The target was a bacterial HTH arsR-type domain-containing protein, a member of a helix-turn-helix family known for regulating transcription.

Target sequence: MDSSHAVRALSALSQETRLAVFRLLVRAGSEGLAAGRIAEALGVALPTLSFHLKELAQAGLVTSRAQSRFVIYTADYDQMSALLGFLTENCCRGIAAADPATDACCEPVGACEGTPS

Starting antibody Fv: VH: DVQLQESGPSLVKPSQTLSLTCSVTGDSISDGDWSWIRKFPGNRLEYMGFVTFSGKTNYNPSLKSRISITRDTSKNQYYLDLNSVTTEDTATYYCANQTLEYWGQGTLVTVSA VL: DIVLTQSPATLSVTPGNSVSLSCRASQSVEKFLHWYQQKSHESPRLLIKYADELESGIPSRFSGSGSGTDFTLSINSVETEDFGMYFCQQVGGLPFTFGGGTKLEIK

Co-folded model of the target and the binder:
């Protein structure tokens, strides 16, 4: 994931309803949810939700599929993982990255365990 | 395509209940959210409320004590009941999906003694 | 309730000319504003959703702009079929509310 993708994803998530939608879909898993179920769960009017789902989809954070007469929305877990990896890459806790040991600490998420995010 | 059609009386007496039916074809009402809107003489539109795919309702607070929206999924119909009507409830009543892409043709209801 | 004020109330135009219709909200509705056309004896027809998204099947001479409290519907090169009432609707907060309408008529 490059910087421009990360900025688009973060911009899409920087809204209370879109953040709540994304977190709900992460919890729903690969089964996903129809827009009406998301709207009821969050207490959001369907026209407002439909706009936010489109914004999340355009940012690559949510995908949709047709299932019978419904459109089912799911969180894009690969995109979520890529964003988290981008944000945490090179977490060296400083600028002394020339040391091989500190370079090992700058690996993707998990390699920097115990470091505050 | 989804089609909606209002039906019911065109004349209701004051203090009675106004009851309308919306018949939906081309989609199942259990797959969407469904609204009632009315247009007063003088072109003022009012969003009255909706019923969700699961049967939950949300009403305009100005109508909450008088309005009921219900549905019968076996008939693919949903209903408006407006209690204790006055002449100020004279309007053209529309059914529509909640996102308002599909509207019925509208039915004029006159409240008069 | 969020009040939508449309201006002008009536707009007279010669076919072929361009016009702009105004809708102002009493508080921010972000992009959550729709535009409808209603001709005599017809139901409302959705033209623009979310301030600037043209609805499928609507001619490209229609466009919308704005965000927050100030919104504009533009009709480029008005055609005779465009005469009628135009309403804005906010969908940012319940209850949803409509503007009072603008009548577009032949000059």
């Amino acid at each position: 994931m490059d910087s421009s993708h990360a900025v688009r994803a973060l911009s899409a998530l920087s809204q209370e309803t879109r953040l709540a939608v994304f977190r709900l879909l992460v919890r729903a898993g690969s089964e996903g949810l129809a827009a009406g179920r998301i709207a009821e769960a969050l207490g959001v009017a369907l026209p407002t939700l439909s706009f936010h789902l489109k914004e999340l989809a355009q940012a690559g954070l949510v995908t949709s599929r047709a299932q019978s007469r419904f459109v089912i929305y799911t969180a894009d877990y690969d995109q979520m993982s890529a964003l988290l990896g981008f944000l945490t890459e090179n977490c060296c806790r400083g600028i002394a990255a020339a040391d091989p040991a500190t370079d090992a600490c700058c690996e993707p998420v998990g390699a920097c365990e115990g470091t505050p995010s | 395509d989804v089609q909606l059609q209002e039906s019911g009386p065109s004349l209701v007496k004051p203090s009675q209940t106004l009851s309308l039916t919306c018949s939906v074809t081309g989609d199942s009402i259990s797959d969407g959210d469904w609204s009632w809107i009315r247009k007063f003489p003088g072109n003022r539109l009012e969003y009255m409320g909706f019923v969700t795919f699961s049967g939950k309702t949300n009403y305009n607070p100005s109508l909450k004590s008088r309005i009921s929206i219900t549905r019968d999924t076996s008939k693919n119909q949903y209903y408006l009941d407006l209690n204790s009507v006055t002449t100020e409830d004279t309007a053209t009543y529309y059914c529509a999906n909640q996102t308002l892409e599909y509207w019925g043709q509208g039915t004029l209801v006159t409240v008069s003694a | 309730d969020i009040v939508l004020t449309q201006s002008p109330a009536t707009l007279s135009v010669t076919p072929g000319n361009s016009v702009s219709l105004s809708c102002r909200a009493s508080q921010s509705v972000e992009k959550f504003l729709h535009w409808y056309q209603q001709k005599s004896h017809e139901s409302p027809r959705l033209l623009i959703k979310y301030a600037d998204e043209l609805e499928s099947g609507i001619p490209s001479r229609f466009s919308g702009s704005g965000s927050g409290t100030d919104f504009t519907l533009s009709i480029n090169s008005v055609e005779t079929e465009d005469f009628g009432m135009y309403f804005c609707q906010q969908v940012g907060g319940l209850p949803f509310t409509f503007g009072g309408g603008t009548k577009l008529e032949i000059k």

Numbering is sequential along each chain and follows no antibody scheme. The site spanned two helical stretches of the target, one bearing G36, R37 and E40, the other P47, T48, F51 and K54, along with A45 in the connecting loop and R69 and F70 nearby. It thus mixed hydrophobic surface with charged side chains. All structures and effects came from comparing computational predictions, and none was measured. Each trial was compared with the best design up to that point, called the parent sequence.

## Trial 1: A tyrosine in CDR-H3

Heavy-chain T99Y was predicted to strengthen binding. The threonine had made no steady contact, whereas the tyrosine lay against target P47 and S50, and heavy-chain D33 gained contact with target L46. Aromatic rings stack well on proline, and the longer side chain probably bridged a gap. This variant became the parent sequence.

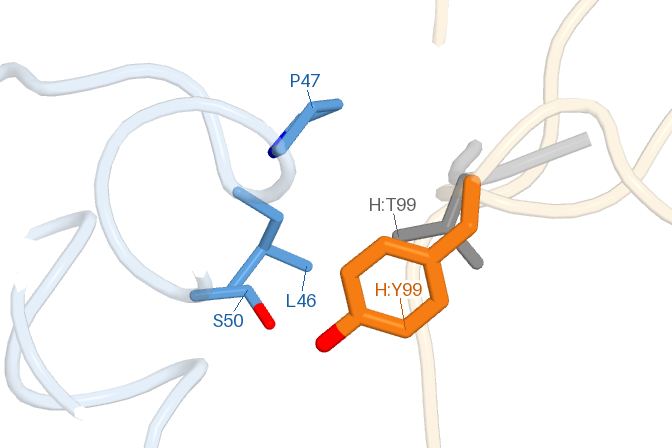
Heavy-chain T99Y is shown beside target L46, P47 and S50, with the old side chain gray, the new one orange and the target's residues blue. Here and below, any dashes link polar atoms that lie close in one sampled model; a bond that most other predictions lack is treated as absent in the text.

## Trial 2: Charges in CDR-H1

With heavy-chain S28R, D31P and D33K and light-chain F96I, computed binding went down sharply. In the parent sequence, heavy-chain D31 formed a salt bridge with target R69, and light-chain F96 covered target A45 and P47. Added positive charge near R69 may have been unfavorable, but the variant could not be placed reliably, so its contacts were unknown.

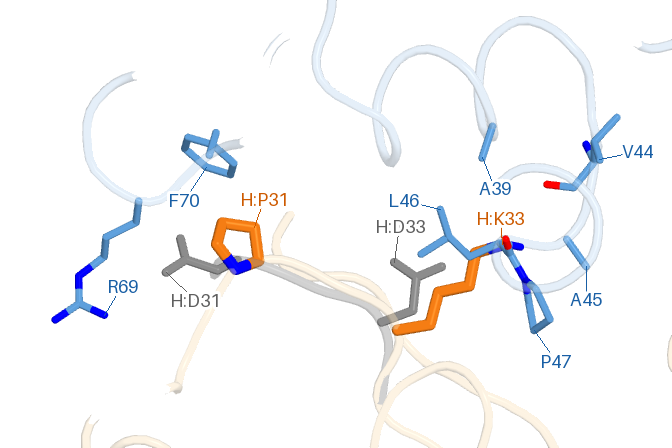
Heavy-chain D33K and D31P are overlaid on the parent sequence's pose near target L46, R69 and F70.

## Trial 3: CDR-L2 and CDR-L3

The combination of light-chain Y50G, G92D, L94I and F96A greatly underperformed in silico. Light-chain Y50 had hydrogen-bonded to the backbone of target P47 and rested against P47 and F51, while light-chain F96 also met P47. No dependable complex emerged. Removing both rings plausibly left the proline poorly covered, although the four substitutions were not separated.

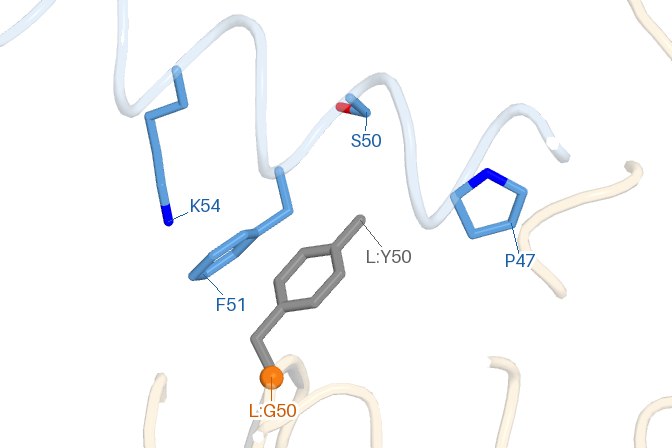
Light-chain Y50G is overlaid on the parent sequence's pose beside target P47, S50, F51 and K54.

## Trial 4: Across the heavy-chain loops

Heavy-chain S30Y, F53L, S54L and Y99W were predicted to weaken binding severely. Heavy-chain F53 had lain across target G36, R37 and E40, and heavy-chain S54 had hydrogen-bonded to E40. Leucine has no hydroxyl to supply that bond, which was one possible cause, but the new geometry was too uncertain to tell.

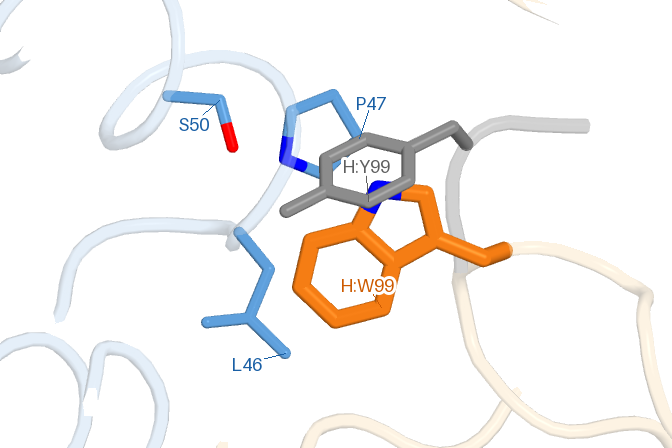
Heavy-chain Y99W appears with target L46, P47 and S50.

## Trial 5: Redistributing aromatic rings

Computed binding fell steeply with heavy-chain F53S and Q98V and light-chain Y50L and L94F. All four original residues had touched the target, including heavy-chain Q98 at target L46 and light-chain L94 at target A45. The variant had no trustworthy placement, perhaps because it lost a ring from each helical stretch at once.

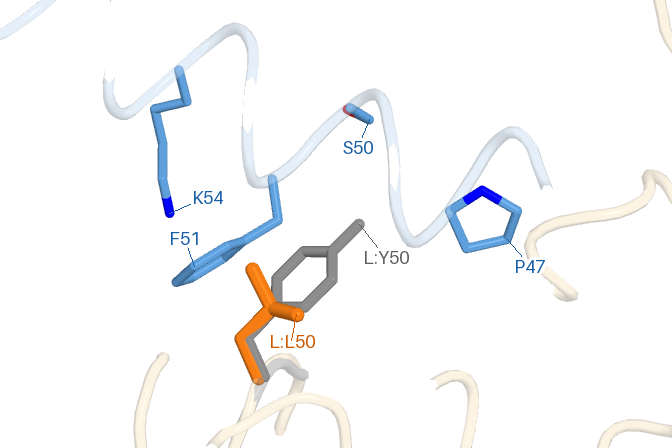
Light-chain Y50L is superimposed on the parent sequence's pose near target P47 and F51.

## Trial 6: One hydroxyl

Light-chain Y50F alone sent computed binding far down. Phenylalanine retained the ring that had met target P47 and F51 but lacked the hydroxyl that had bonded to the P47 backbone. Although no reliable structure was available to inspect, this isolated change suggested that the hydrogen bond mattered and that a ring alone was insufficient.

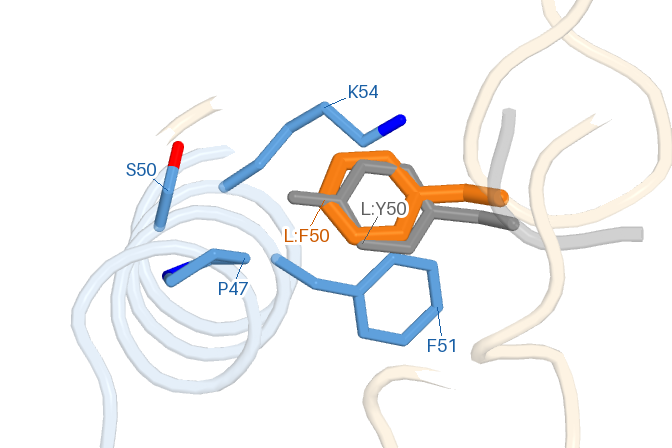
Light-chain Y50F is drawn with target P47, S50, F51 and K54.

## Trial 7: A shorter amide

Heavy-chain Q98N underperformed in silico by a wide margin. The glutamine had leaned on target L46, and asparagine offered the same amide on a chain one carbon shorter. The variant's position on the target was unresolved, and the contacts did not explain so large a loss.

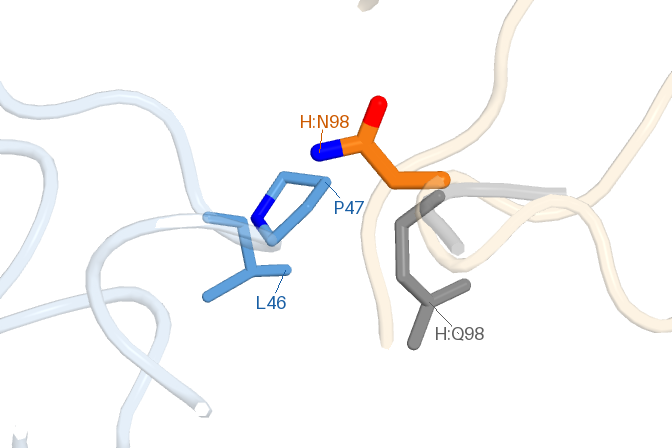
Heavy-chain Q98N is shown next to target L46 and P47.

## Trial 8: Polar substitutions in both chains

Heavy-chain N58D and Y99T, together with light-chain D52N and G92K, were predicted to weaken binding. Restoring threonine removed the contacts with target P47 and S50, and light-chain K31 lost touch with target F51. The other substituted positions made little or no contact before or after. The missing tyrosine was the likeliest cause, consistent with trial 1.

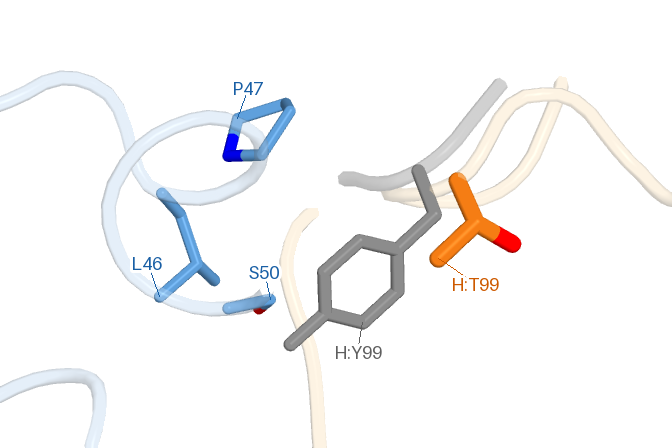
Heavy-chain Y99T appears beside target L46, P47 and S50.

## Trial 9: Methionines in the light chain

Computed binding dropped heavily with heavy-chain D27W and light-chain E30S, Y50M and F96M. Heavy-chain D27 had formed a salt bridge with target R69, while light-chain E30 only grazed target Q15. No credible pose resulted. Flexible methionines were probably poor replacements for the rings around target P47, and the important light-chain Y50 hydroxyl was again absent.

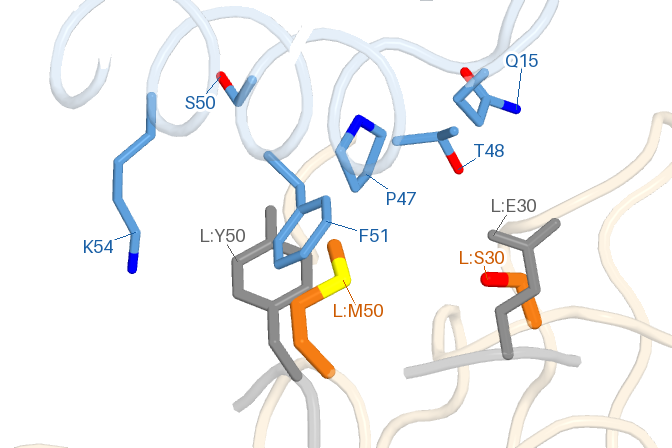
Light-chain Y50M and E30S are drawn with target Q15, P47 and F51.

## Trial 10: A threonine in CDR-H1

Heavy-chain D31T left computed binding about the same. Threonine gave up the salt bridge to target R69 but still touched it and also met F70, while heavy-chain Y99 gained contact with target L46. Either the new packing compensated or the salt bridge contributed little. The substitution was not kept.

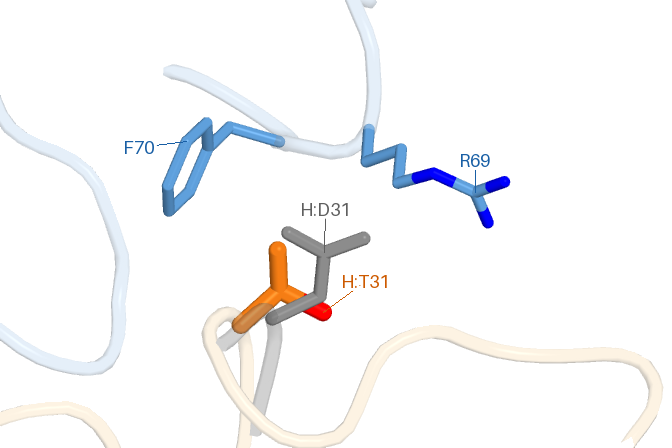
Heavy-chain D31T is shown with target R69 and F70.

## Trial 11: Around the target's proline

Heavy-chain Y99V with light-chain F32Y, Y50N and G92F was predicted to weaken binding greatly. Light-chain F32 had sat against target T48, F51 and H52, and the replacement contacts could not be established. Both tyrosines flanking target P47 were gone, so the loss said little about light-chain position 32 itself.

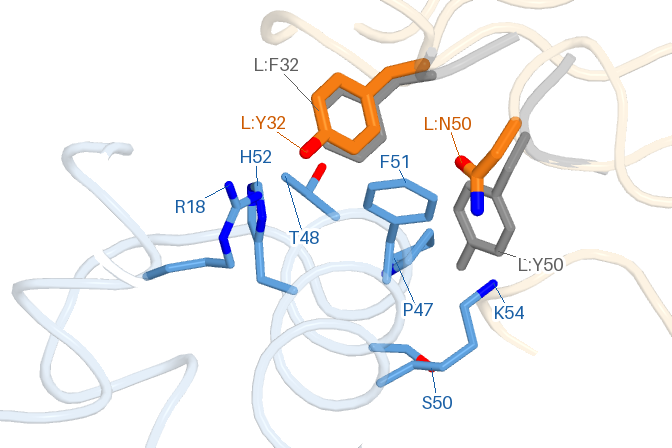
Light-chain F32Y and Y50N are overlaid on the parent sequence's pose near target P47, T48, F51 and H52.

## Trial 12: Two smaller side chains

Heavy-chain Q98N paired with light-chain F32L far outperformed the parent sequence in silico. The asparagine still touched target L46, and the leucine kept target T48 and F51 while releasing H52. Heavy-chain F50, K56 and Y99 gained contacts with target A45, E40 and L46, respectively. Packing was lost between heavy-chain D31 and target R69, and between heavy-chain Y99 and target S50.

Q98N alone had been strongly unfavorable in trial 7, so adding F32L reversed the outcome, perhaps by letting the antibody settle differently. F32L was never tried alone. Both substitutions were carried forward.

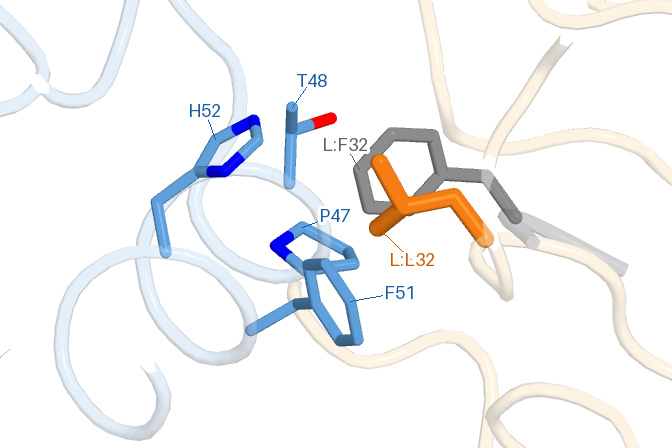
Light-chain F32L appears with target P47, T48, F51 and H52.

## Trial 13: A tyrosine in CDR-H1

Computed binding barely moved with heavy-chain D33Y and light-chain G92A. The aspartate had touched only target L46. The tyrosine met both A39 and L46 and hydrogen-bonded to the backbone of G36 and to E40. Light-chain position 92 merely brushed target T48 either way. The contacts did not explain why this richer interface brought no gain, and the parent sequence stayed unchanged.

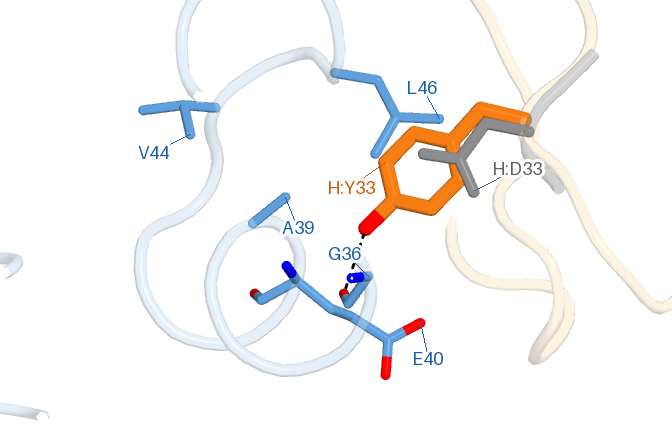
Heavy-chain D33Y is shown among target G36, A39, E40 and L46.

## Trial 14: The tyrosine with three alanines

Computed binding went up with heavy-chain S30A and D33Y and light-chain V91A and G92A. Heavy-chain Y33 repeated its contacts from trial 13 and also pressed against target G36, while heavy-chain Y99 gained a hydrogen bond to target S50. Light-chain A91 lost valine's packing against target P47 but kept its backbone hydrogen bond to target T48.

Only S30A and V91A distinguished this variant from trial 13. Since heavy-chain position 30 made no steady contact, extra room at light-chain position 91 was a plausible, unproven explanation. All four substitutions entered the parent sequence.

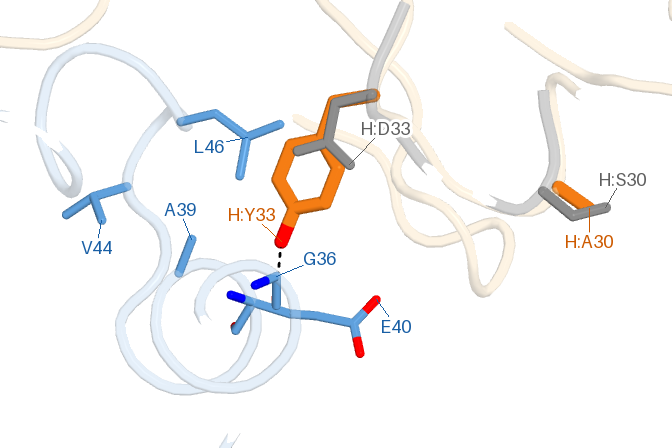
Heavy-chain D33Y and S30A are drawn with target G36, A39, E40 and L46.

## Trial 15: Neighbors in CDR-H2

Heavy-chain T52D and F53G were predicted to weaken binding drastically. The threonine had hydrogen-bonded to target E40, and the phenylalanine had covered target G36 and R37. Aspartate may have repelled E40, while glycine left no side chain for packing. The variant lacked a reliable pose, and the two effects could not be separated.

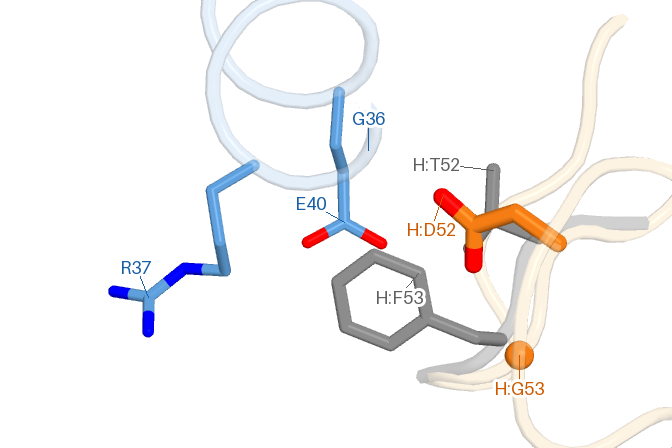
Heavy-chain F53G and T52D are superimposed on the parent sequence's pose beside target G36, R37 and E40.

## Trial 16: Exchanging heavy-chain rings

Heavy-chain Y33H, F53L, N58Y and Y99W together underperformed in silico. Histidine kept the hydrogen bond to target G36 but lost the one to E40, and tryptophan touched target S50 without bonding to it. Leucine preserved the contacts with target G36 and R37, while the new tyrosine lost a faint contact with target G43. The missing hydrogen bonds may have caused the decline, and none of these substitutions was kept.

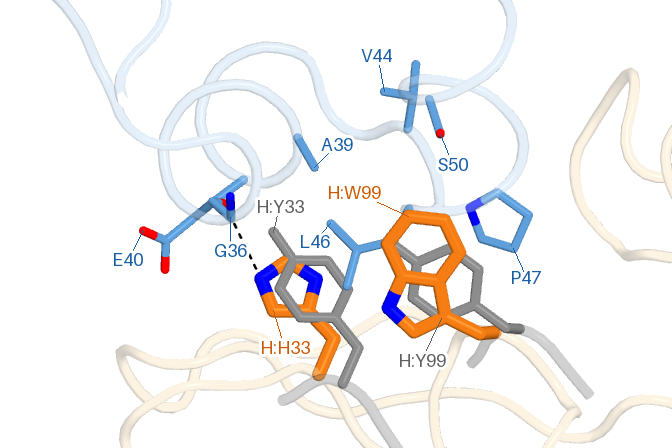
Heavy-chain Y33H and Y99W appear with target G36, E40, L46, P47 and S50.

## What the predictions favored

The best design came from trial 14 and far outperformed the starting antibody in silico. It carried heavy-chain S30A, D33Y, Q98N and T99Y and light-chain F32L, V91A and G92A.

Final sequence: VH: DVQLQESGPSLVKPSQTLSLTCSVTGDSIADGYWSWIRKFPGNRLEYMGFVTFSGKTNYNPSLKSRISITRDTSKNQYYLDLNSVTTEDTATYYCANNYLEYWGQGTLVTVSA VL: DIVLTQSPATLSVTPGNSVSLSCRASQSVEKLLHWYQQKSHESPRLLIKYADELESGIPSRFSGSGSGTDFTLSINSVETEDFGMYFCQQAAGLPFTFGGGTKLEIK

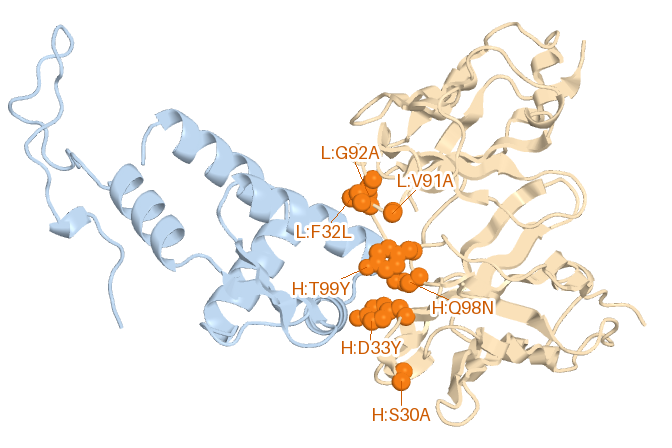
The whole final complex is shown with the target pale blue, the binder pale orange and the side chains that differ from the start as orange spheres.

The predictions favored aromatic rings around target A45, L46, P47 and F51, especially rings that also made hydrogen bonds. The clearest cases were the tyrosines at light-chain position 50 and heavy-chain position 99. Light-chain F96 covered the same patch, though it was only ever replaced alongside other residues. Nearby, smaller side chains were favored in combination: light-chain L32 with heavy-chain N98, and light-chain A91 within the set that included heavy-chain Y33.

Along target G36 to E40, the favored design offered neutral hydroxyls from heavy-chain Y33, T52 and S54, with hydrophobic cover from heavy-chain F53. Salt bridges joined light-chain E30 and E53 to target R18 and K54, respectively, and heavy-chain D31 to target R69, although the last had appeared replaceable.

The predictions argued against removing the light-chain Y50 hydroxyl, returning heavy-chain Y99 to a small residue, or shortening heavy-chain Q98 while light-chain F32 remained. Less directly, they disfavored placing an acid beside target E40 while stripping away the hydrophobic side chain at heavy-chain position 53.